Sequence variants of a minibinder against a Pseudomonadaceae phage tail protein

The target, a phage tail protein or one domain of it: MTESVPILTTVAYRSHLALTAATGGELSPIAFLAFGTGTRAYSPDEDAALQAEAVRLPATATVTGPEVTASALLPGSAIAGLAITEVGVFTESGVLVVRKTIPPIELASYGEMDFDIVFEY

The starting minibinder, 77 residues long: EPGRLALFVRIRDQDGNLVLSAVDDDNSPYHSLSRFIWEDGRLVETIERDPVPVEDFDELWREGMAAYLEHVAALAQ

Predicted starting complex, target first:
Amino acid sequence: MTESVPILTTVAYRSHLALTAATGGELSPIAFLAFGTGTRAYSPDEDAALQAEAVRLPATATVTGPEVTASALLPGSAIAGLAITEVGVFTESGVLVVRKTIPPIELASYGEMDFDIVFEY
Amino acid sequence: EPGRLALFVRIRDQDGNLVLSAVDDDNSPYHSLSRFIWEDGRLVETIERDPVPVEDFDELWREGMAAYLEHVAALAQ
Repeated sequence: MTESVPILTTVAYRSHLALTAATGGELSPIAFLAFGTGTRAYSPDEDAALQAEAVRLPATATVTGPEVTASALLPGSAIAGLAITEVGVFTESGVLVVRKTIPPIELASYGEMDFDIVFEY
Repeated sequence: EPGRLALFVRIRDQDGNLVLSAVDDDNSPYHSLSRFIWEDGRLVETIERDPVPVEDFDELWREGMAAYLEHVAALAQ
């Protein structure tokens, strides 16, 4: 028996998947990346939001096999004066899919950053 | 690769030039980070760090971020 693979999507999101599978509804699509200043380690079992959300931006999503890439452009003006330390992927209905704590990102107001988060369902 | 969670970032200056990029891959003990140094609108140096052991990544990120902020401040003058 090999070691178990960690499940990195949140329990909240997996609960929505299970409900949808049981009832035949449509899944809410990935729609946003959110950025914040929280430093709490990511807990798929407990997290349902960013610790300290500062901004939420439209995202696009692409799929390769079982993997999703969620992408957004973060302009520095959206976070001027903040050190961004967390990012999260949200559905259109507001459910957190994954969160990741990151090294601090500081952008000048003129600068910008492309973010891609890749995860497997 | 079940359980994968990876982040790719590309940070640009006010002219749209790539200045700092990185990959933070939870499925690997190695990350990567690259710095791009611009003078008078021309790329004069590229510093590529691939692979970067996970234990070294935070320091390289802080150095890259400081250089980015200095670069952008110089362009604003």

The site is an exposed strand edge, target E112 to E120, with the neighbouring stretch from K100 to Y110. The binder's first strand pairs with this edge through backbone hydrogen bonds. Its residues 5, 7, 9 and 11 meet a largely hydrophobic surface, while 10 and 12, on the opposite face, meet target aspartates. A binder helix covers the target loop from P103 to Y110.

The structures and binding effects described here, though plausible, are only computed predictions. Each variant is made from and compared with the working design, the best binder so far. Mutations are always in the binder, and target residues are marked as such.

Problem: Loop residue P2 rests on target V5 and E120, and V9 on target M113 and F115. What happens to binding with P2N and V9I?

Solution: Binding is predicted to improve, and this becomes the working design. I9 keeps the same partners, while N2 only grazes the target. The extra carbon at position 9 may fill hydrophobic space better, though neither mutation is tested alone.

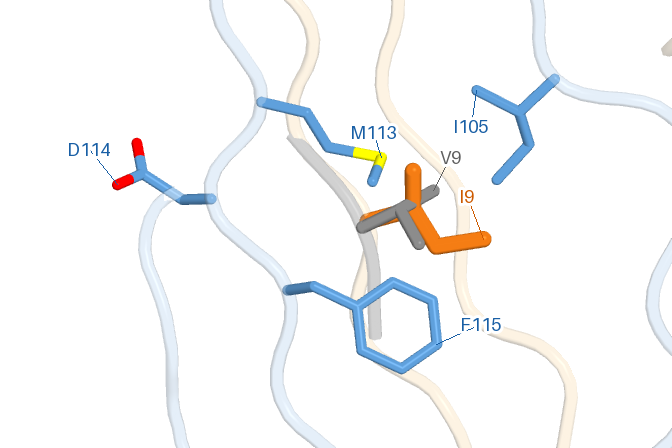
V9I beside target M113 and F115, with the old side chain gray, the new one orange and target residues blue. Dashes in these pictures mark polar contacts in a single prediction; some don't hold up in repeat predictions, and the text doesn't count them.

Problem: R4 forms a salt bridge with target E67 and pairs with target E120. Helix residue Y68 lies on target L107 and hydrogen-bonds to the backbone of target A108. Is it true, as my colleague thinks, that R4A with Y68I binds more poorly?

Solution: Yes, predicted binding is weaker. Both new residues only brush the target. Losing the ring over target L107, the bonds at position 4, or both could be responsible.

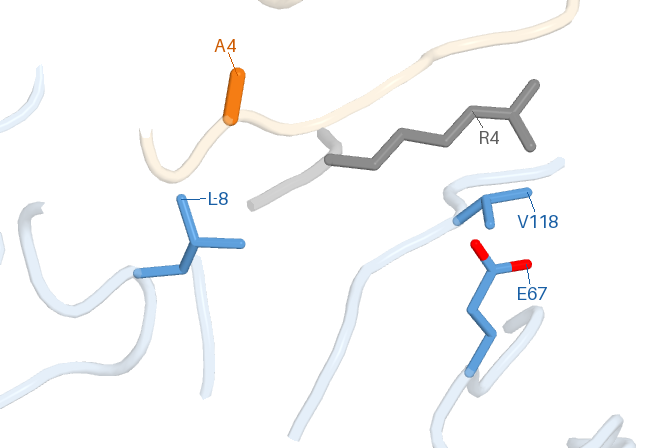
R4A with target L8, E67 and V118.

Problem: F8 lies across target D116 and V118, I9 meets target M113 and F115, and loop residue D13 skims target Y110 and G111. Do F8H, I9V and D13F strengthen or weaken the complex?

Solution: They weaken the modelled complex greatly. H8 keeps its backbone bond but loses its packing, V9 keeps its partners, and F13 finds no lasting contact. Replacing the aspartate may disturb the binder's loop, but the contacts do not single out a cause.

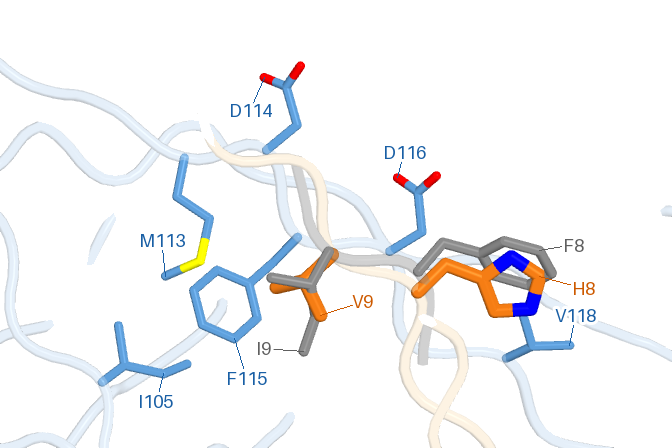
F8H and I9V with target M113, F115, D116 and V118.

Problem: F8 covers target D116 and V118, and D24, on the second strand, forms a salt bridge with target K100. What is your best estimate for F8Y with D24I?

Solution: Binding strengthens, by this prediction, and both mutations are carried forward. Y8 keeps the old contacts, while I24 joins binder F57 against target P103, plausibly extending the hydrophobic interface. The gain comes despite the loss of salt bridges from positions 24 and 4.

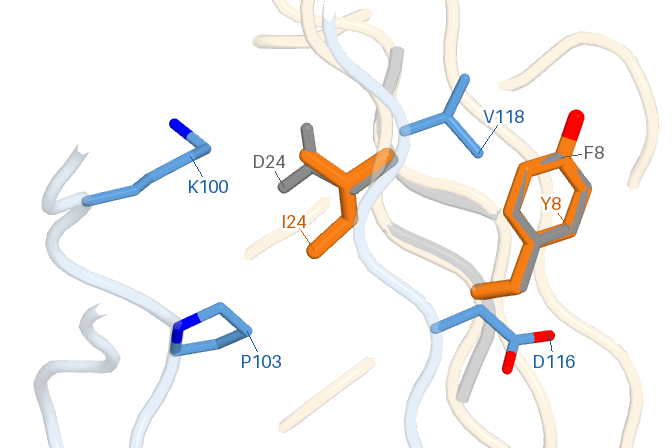
F8Y and D24I with target K100, P103, D116 and V118.

Problem: N2 grazes target E120, A6 pairs with target V118, and Y68 contacts target L107 and A108. What happens with N2P, A6Q and Y68F?

Solution: Computed binding improves, and all three enter the working design. Positions 2 and 6 keep their contacts, and F68 stays on target L107 without the hydrogen bond. The hydroxyl therefore seems dispensable, though the contacts do not explain the gain.

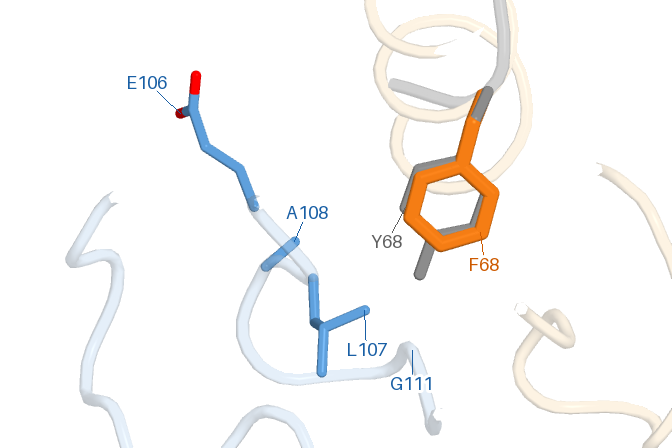
Y68F with target E106, L107 and A108.

Problem: Loop residue D26 forms a salt bridge with target K100, and helix residue F57 rests on target P103. Does D26E with F57Y bind more poorly, as my colleague thinks?

Solution: No, predicted binding is comparable, and the working design stays. E26 keeps the salt bridge and lies along the lysine, while Y57 touches the proline only lightly. Either acidic side chain appears able to reach target K100.

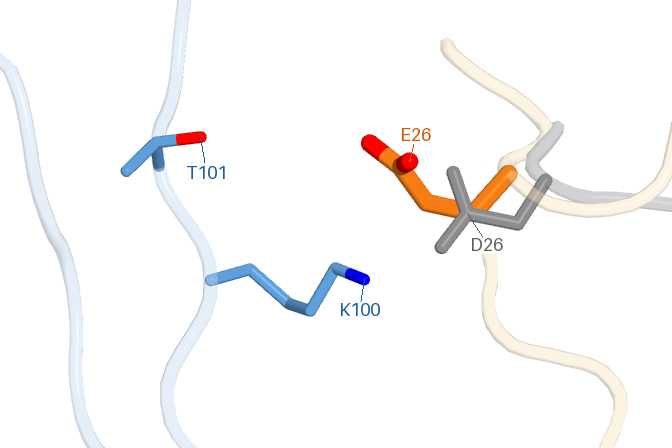
D26E with target K100 and T101.

Problem: Q6 pairs with target V118, L7 meets target F115 and I117, and Y8 covers target D116 and V118. Do Q6A, L7A and Y8F strengthen or weaken the complex?

Solution: They do neither in the model, and are not kept. A7 contacts target K100 and F115, and the other two positions hold their partners. Added contacts from binder R4 and L5 may offset the smaller side chain at 7.

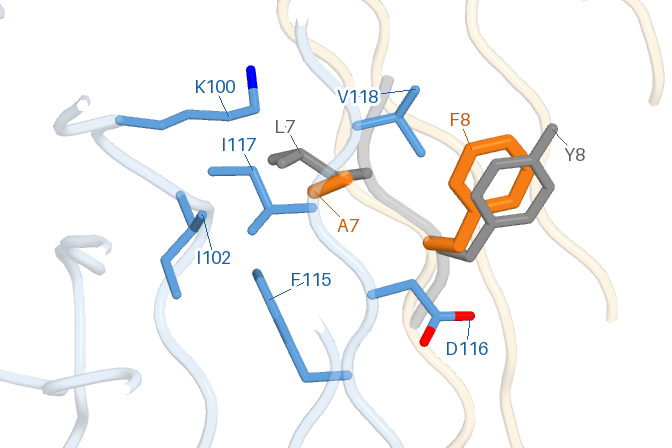
Y8F and L7A with target K100, F115, D116, I117 and V118.

Problem: P2 skims target E120, and Y8 lies on target D116 and V118. Would you estimate that P2K with Y8M strengthens, weakens or preserves binding?

Solution: It preserves predicted binding, leaving the working design unchanged. K2 stays peripheral, and M8 loses target V118 but still bonds to and rests on target D116. A ring seems optional here.

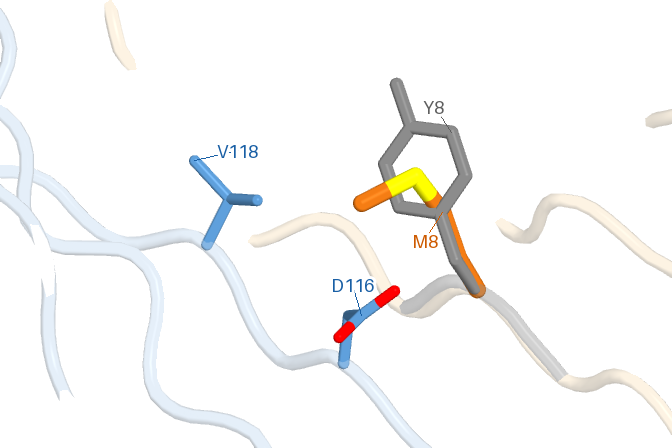
Y8M with target D116 and V118.

Problem: I11 sits against target L107 and M113, and helix residue V72 grazes target A108. What happens with I11L and V72S?

Solution: Binding is expected to stay level, so neither is adopted. L11 meets target I105 and M113, apparently exchanging one hydrophobic neighbour for another. S72 remains at the margin.

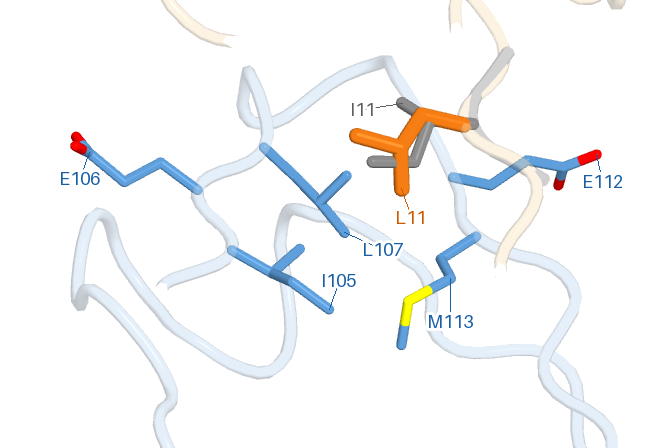
I11L with target I105, L107 and M113.

Problem: G3 pairs with target E120, R10 pairs with target D114 and forms a salt bridge with target D116, and F68 covers target L107. Is my colleague right that G3S, R10Y and F68K together reduce binding?

Solution: Yes, the prediction is far worse. The binder cannot be placed reliably, so there are no new contacts to read. A charge facing target L107 is one plausible cause, but the three effects cannot be separated.

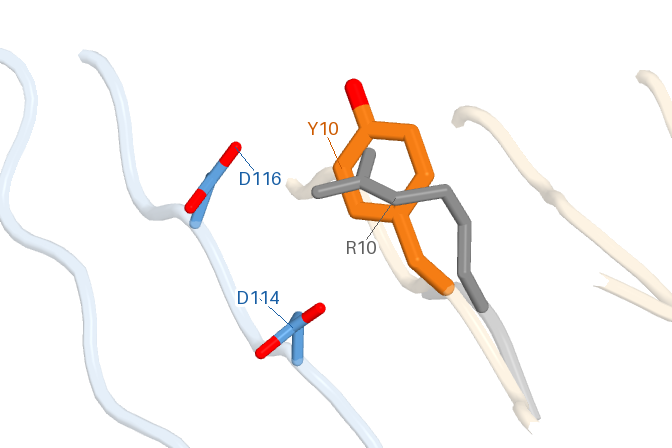
R10Y with target D114 and D116.

Problem: Q6 pairs with target V118, and I24 rests on target P103. Does Q6A with I24L strengthen or weaken the complex?

Solution: It does neither, as computed, and the working design stands. Both contacts survive, presumably because position 6 bonds through its backbone and leucine offers the proline a similar nonpolar surface.

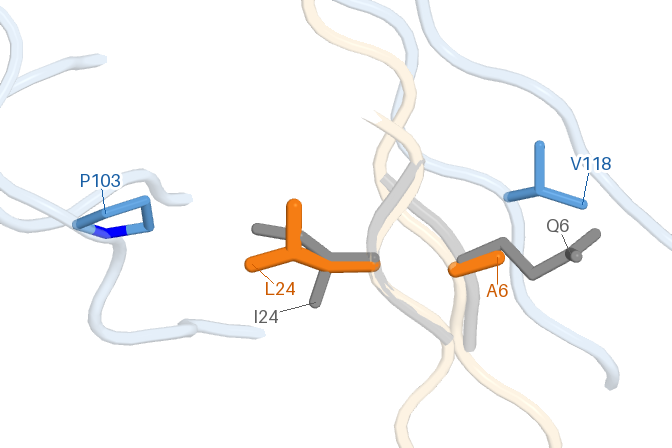
Q6A and I24L with target P103 and V118.

Problem: L5 nestles among target L8, K100, I117 and F119, Q6 pairs with target V118, and R10 engages target D114 and D116. What is your estimate for L5V, Q6A and R10Y?

Solution: Modelled binding is preserved, and nothing is carried forward. V5 loses target F119 and Y10 loses the salt bridge, but the backbone pairing holds. This suggests that the earlier failure involving R10Y owes more to G3S or F68K.

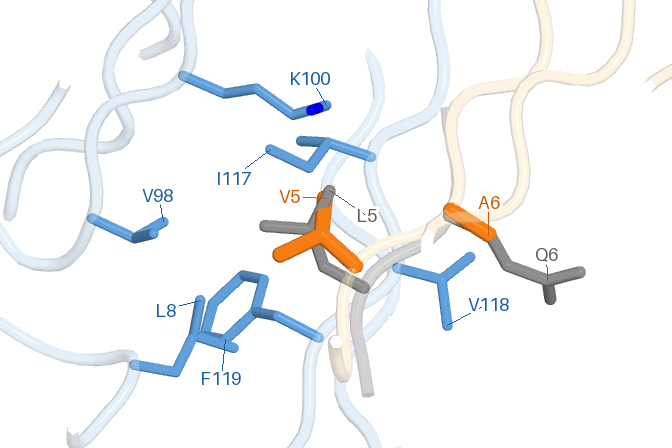
L5V and Q6A with target L8, K100, I117, V118 and F119.

Problem: On the helix, M65 lies against target I105 and E106, and F68 against target L107. What happens with M65Y and F68S?

Solution: Predicted binding deteriorates sharply. Y65 rests on target E106 and L107 and hydrogen-bonds to their backbone, but S68 has no stable partner, and binder I11 and L69 lose contacts with the same loop. The new bonds probably cannot replace the hydrophobic cover, although Y65 may itself be disruptive.

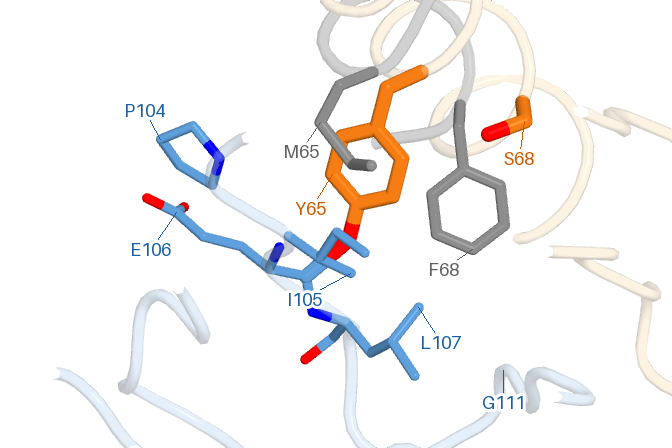
M65Y and F68S with target I105, E106 and L107.

Problem: R10 engages target D114 and D116, and F68 covers target L107. My colleague expects R10N with F68V to bind more poorly; do you agree?

Solution: Yes, computed binding is weaker. N10 retains only its backbone bond, and V68 makes no consistent contact. Since an earlier variant tolerates losing the R10 salt bridge, the missing ring is the likelier cause.

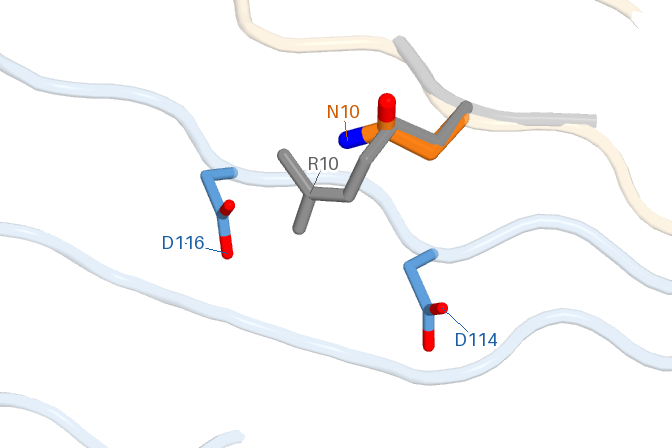
R10N with target D114 and D116.

Problem: R12 pairs with target E112 and forms a salt bridge with target D114, while I24 touches target P103. Does R12Q with I24V strengthen or weaken the complex?

Solution: It is predicted to do neither, and is set aside. Q12 keeps the pairing and hydrogen-bonds to target D114. V24 loses target P103, but binder I9 picks it up, which may compensate.

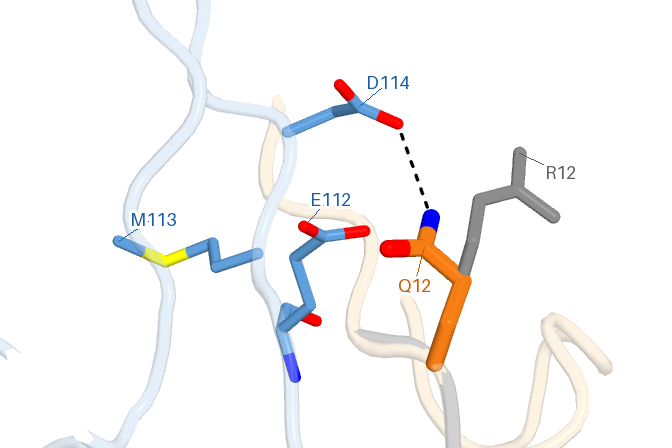
R12Q with target E112 and D114.

Problem: Y8 lies on target D116 and V118, and R12 engages target E112 and D114. Could you estimate the effect of Y8H with R12H?

Solution: Binding is preserved, by this prediction, and the working design stays. Both histidines keep their backbone bonds, although the packing on target V118 and the salt bridge disappear. This face of the strand seems to depend mostly on its backbone.

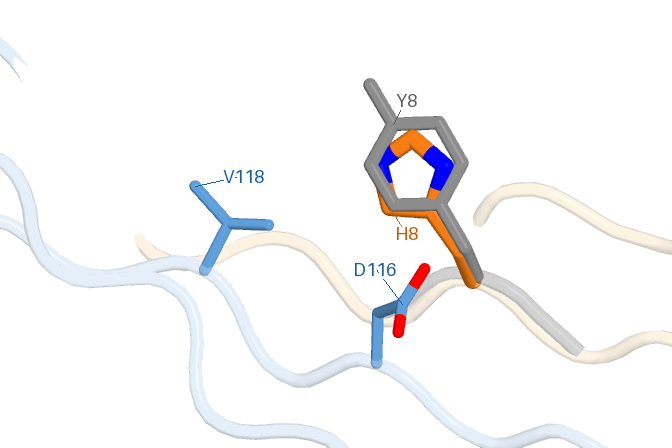
Y8H with target D116 and V118.

Problem: L5 contacts target L8, K100, I117 and F119, I9 meets target I105, M113 and F115, and I11 meets target L107 and M113. What happens with L5W, I9E and I11L?

Solution: Binding deteriorates in the model. W5 gains target Y42, V98 and R99 but loses F119, and binder R4 loses its backbone bond. L11 keeps its partners, while E9 puts a carboxylate against target M113 and F115. Burying that charge is probably costly, and the bulky tryptophan may contribute.

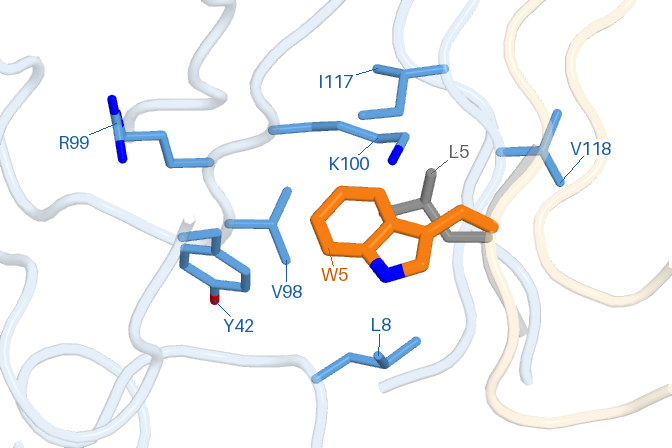
L5W with target L8, Y42, V98, R99, K100 and I117.

Problem: Q6 pairs with target V118, and L7 touches target F115 and I117. Is it true, as my colleague thinks, that Q6L with L7V binds more poorly?

Solution: No, computed binding is comparable, and neither is kept. L6 maintains the pairing, and V7 keeps both partners and adds target K100. Position 7 appears to accept nonpolar side chains of several sizes.

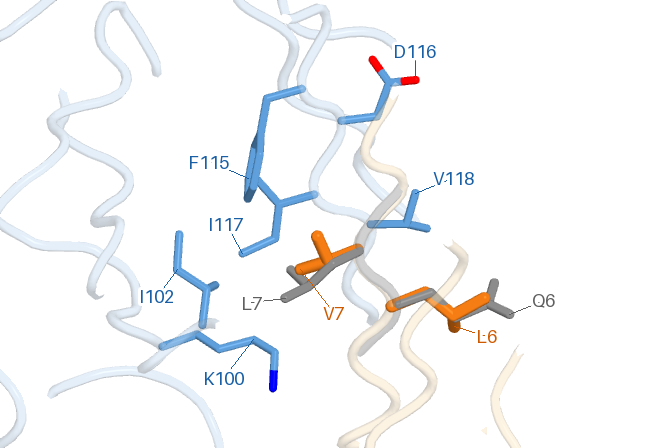
L7V and Q6L with target K100, F115, I117 and V118.

Problem: Q6 pairs with target V118, and I9 sits among target I105, M113 and F115. Does Q6F with I9K strengthen or weaken the complex?

Solution: It greatly weakens the predicted complex. F6 adds packing on target V118, but K9 loses target M113 and binder I11 loses target L107. As with glutamate, the likely problem is a charge drawn out of water into hydrophobic surroundings, though Q6F is not tested separately.

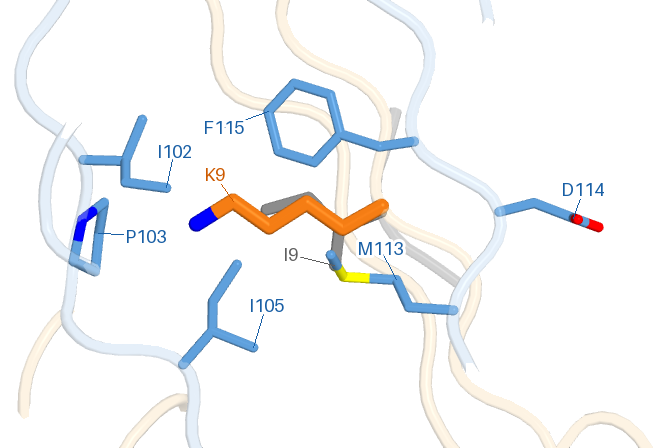
I9K with target I105, M113 and F115.

The best design overall is the fifth variant, which is predicted to bind far better than the start. It carries A6Q, F8Y, V9I, D24I and Y68F, with position 2 back at proline.

Its sequence: EPGRLQLYIRIRDQDGNLVLSAVIDDNSPYHSLSRFIWEDGRLVETIERDPVPVEDFDELWREGMAAFLEHVAALAQ

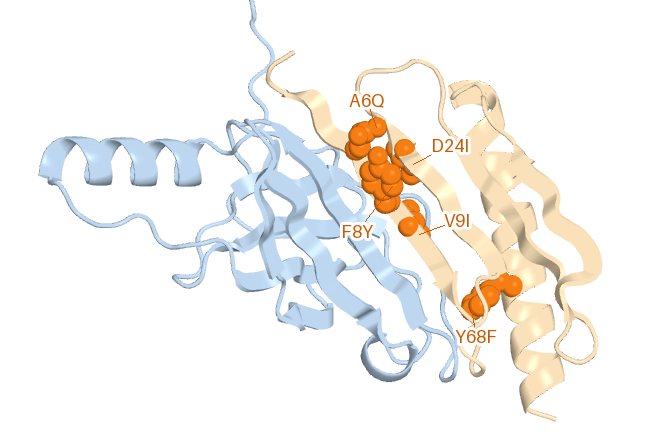
The final complex, with the target pale blue, the binder pale orange and side chains that differ from the start as orange spheres.

The predictions favor a binder strand whose backbone, from positions 3 to 12, pairs with target E112 to E120, and whose hydrophobic face covers target I105, L107, M113, F115 and I117. They favor isoleucine at 9, isoleucine or leucine at 11, and modest aliphatic side chains at 5 and 7. Positions 6, 8, 10 and 12 are more permissive, and the salt bridges at 10 and 12 each appear dispensable.

On the helix, they favor an aromatic ring at 68 over target L107, alongside W61 and M65 against target I105, although W61 is never varied. A nonpolar residue at 24 near target P103 and an acid at 26 facing target K100 complete the interface. The changes to avoid, judging from variants with several mutations each, are a charge at 9 and loss of the ring at 68, with R4A, L5W, D13F and M65Y also under suspicion.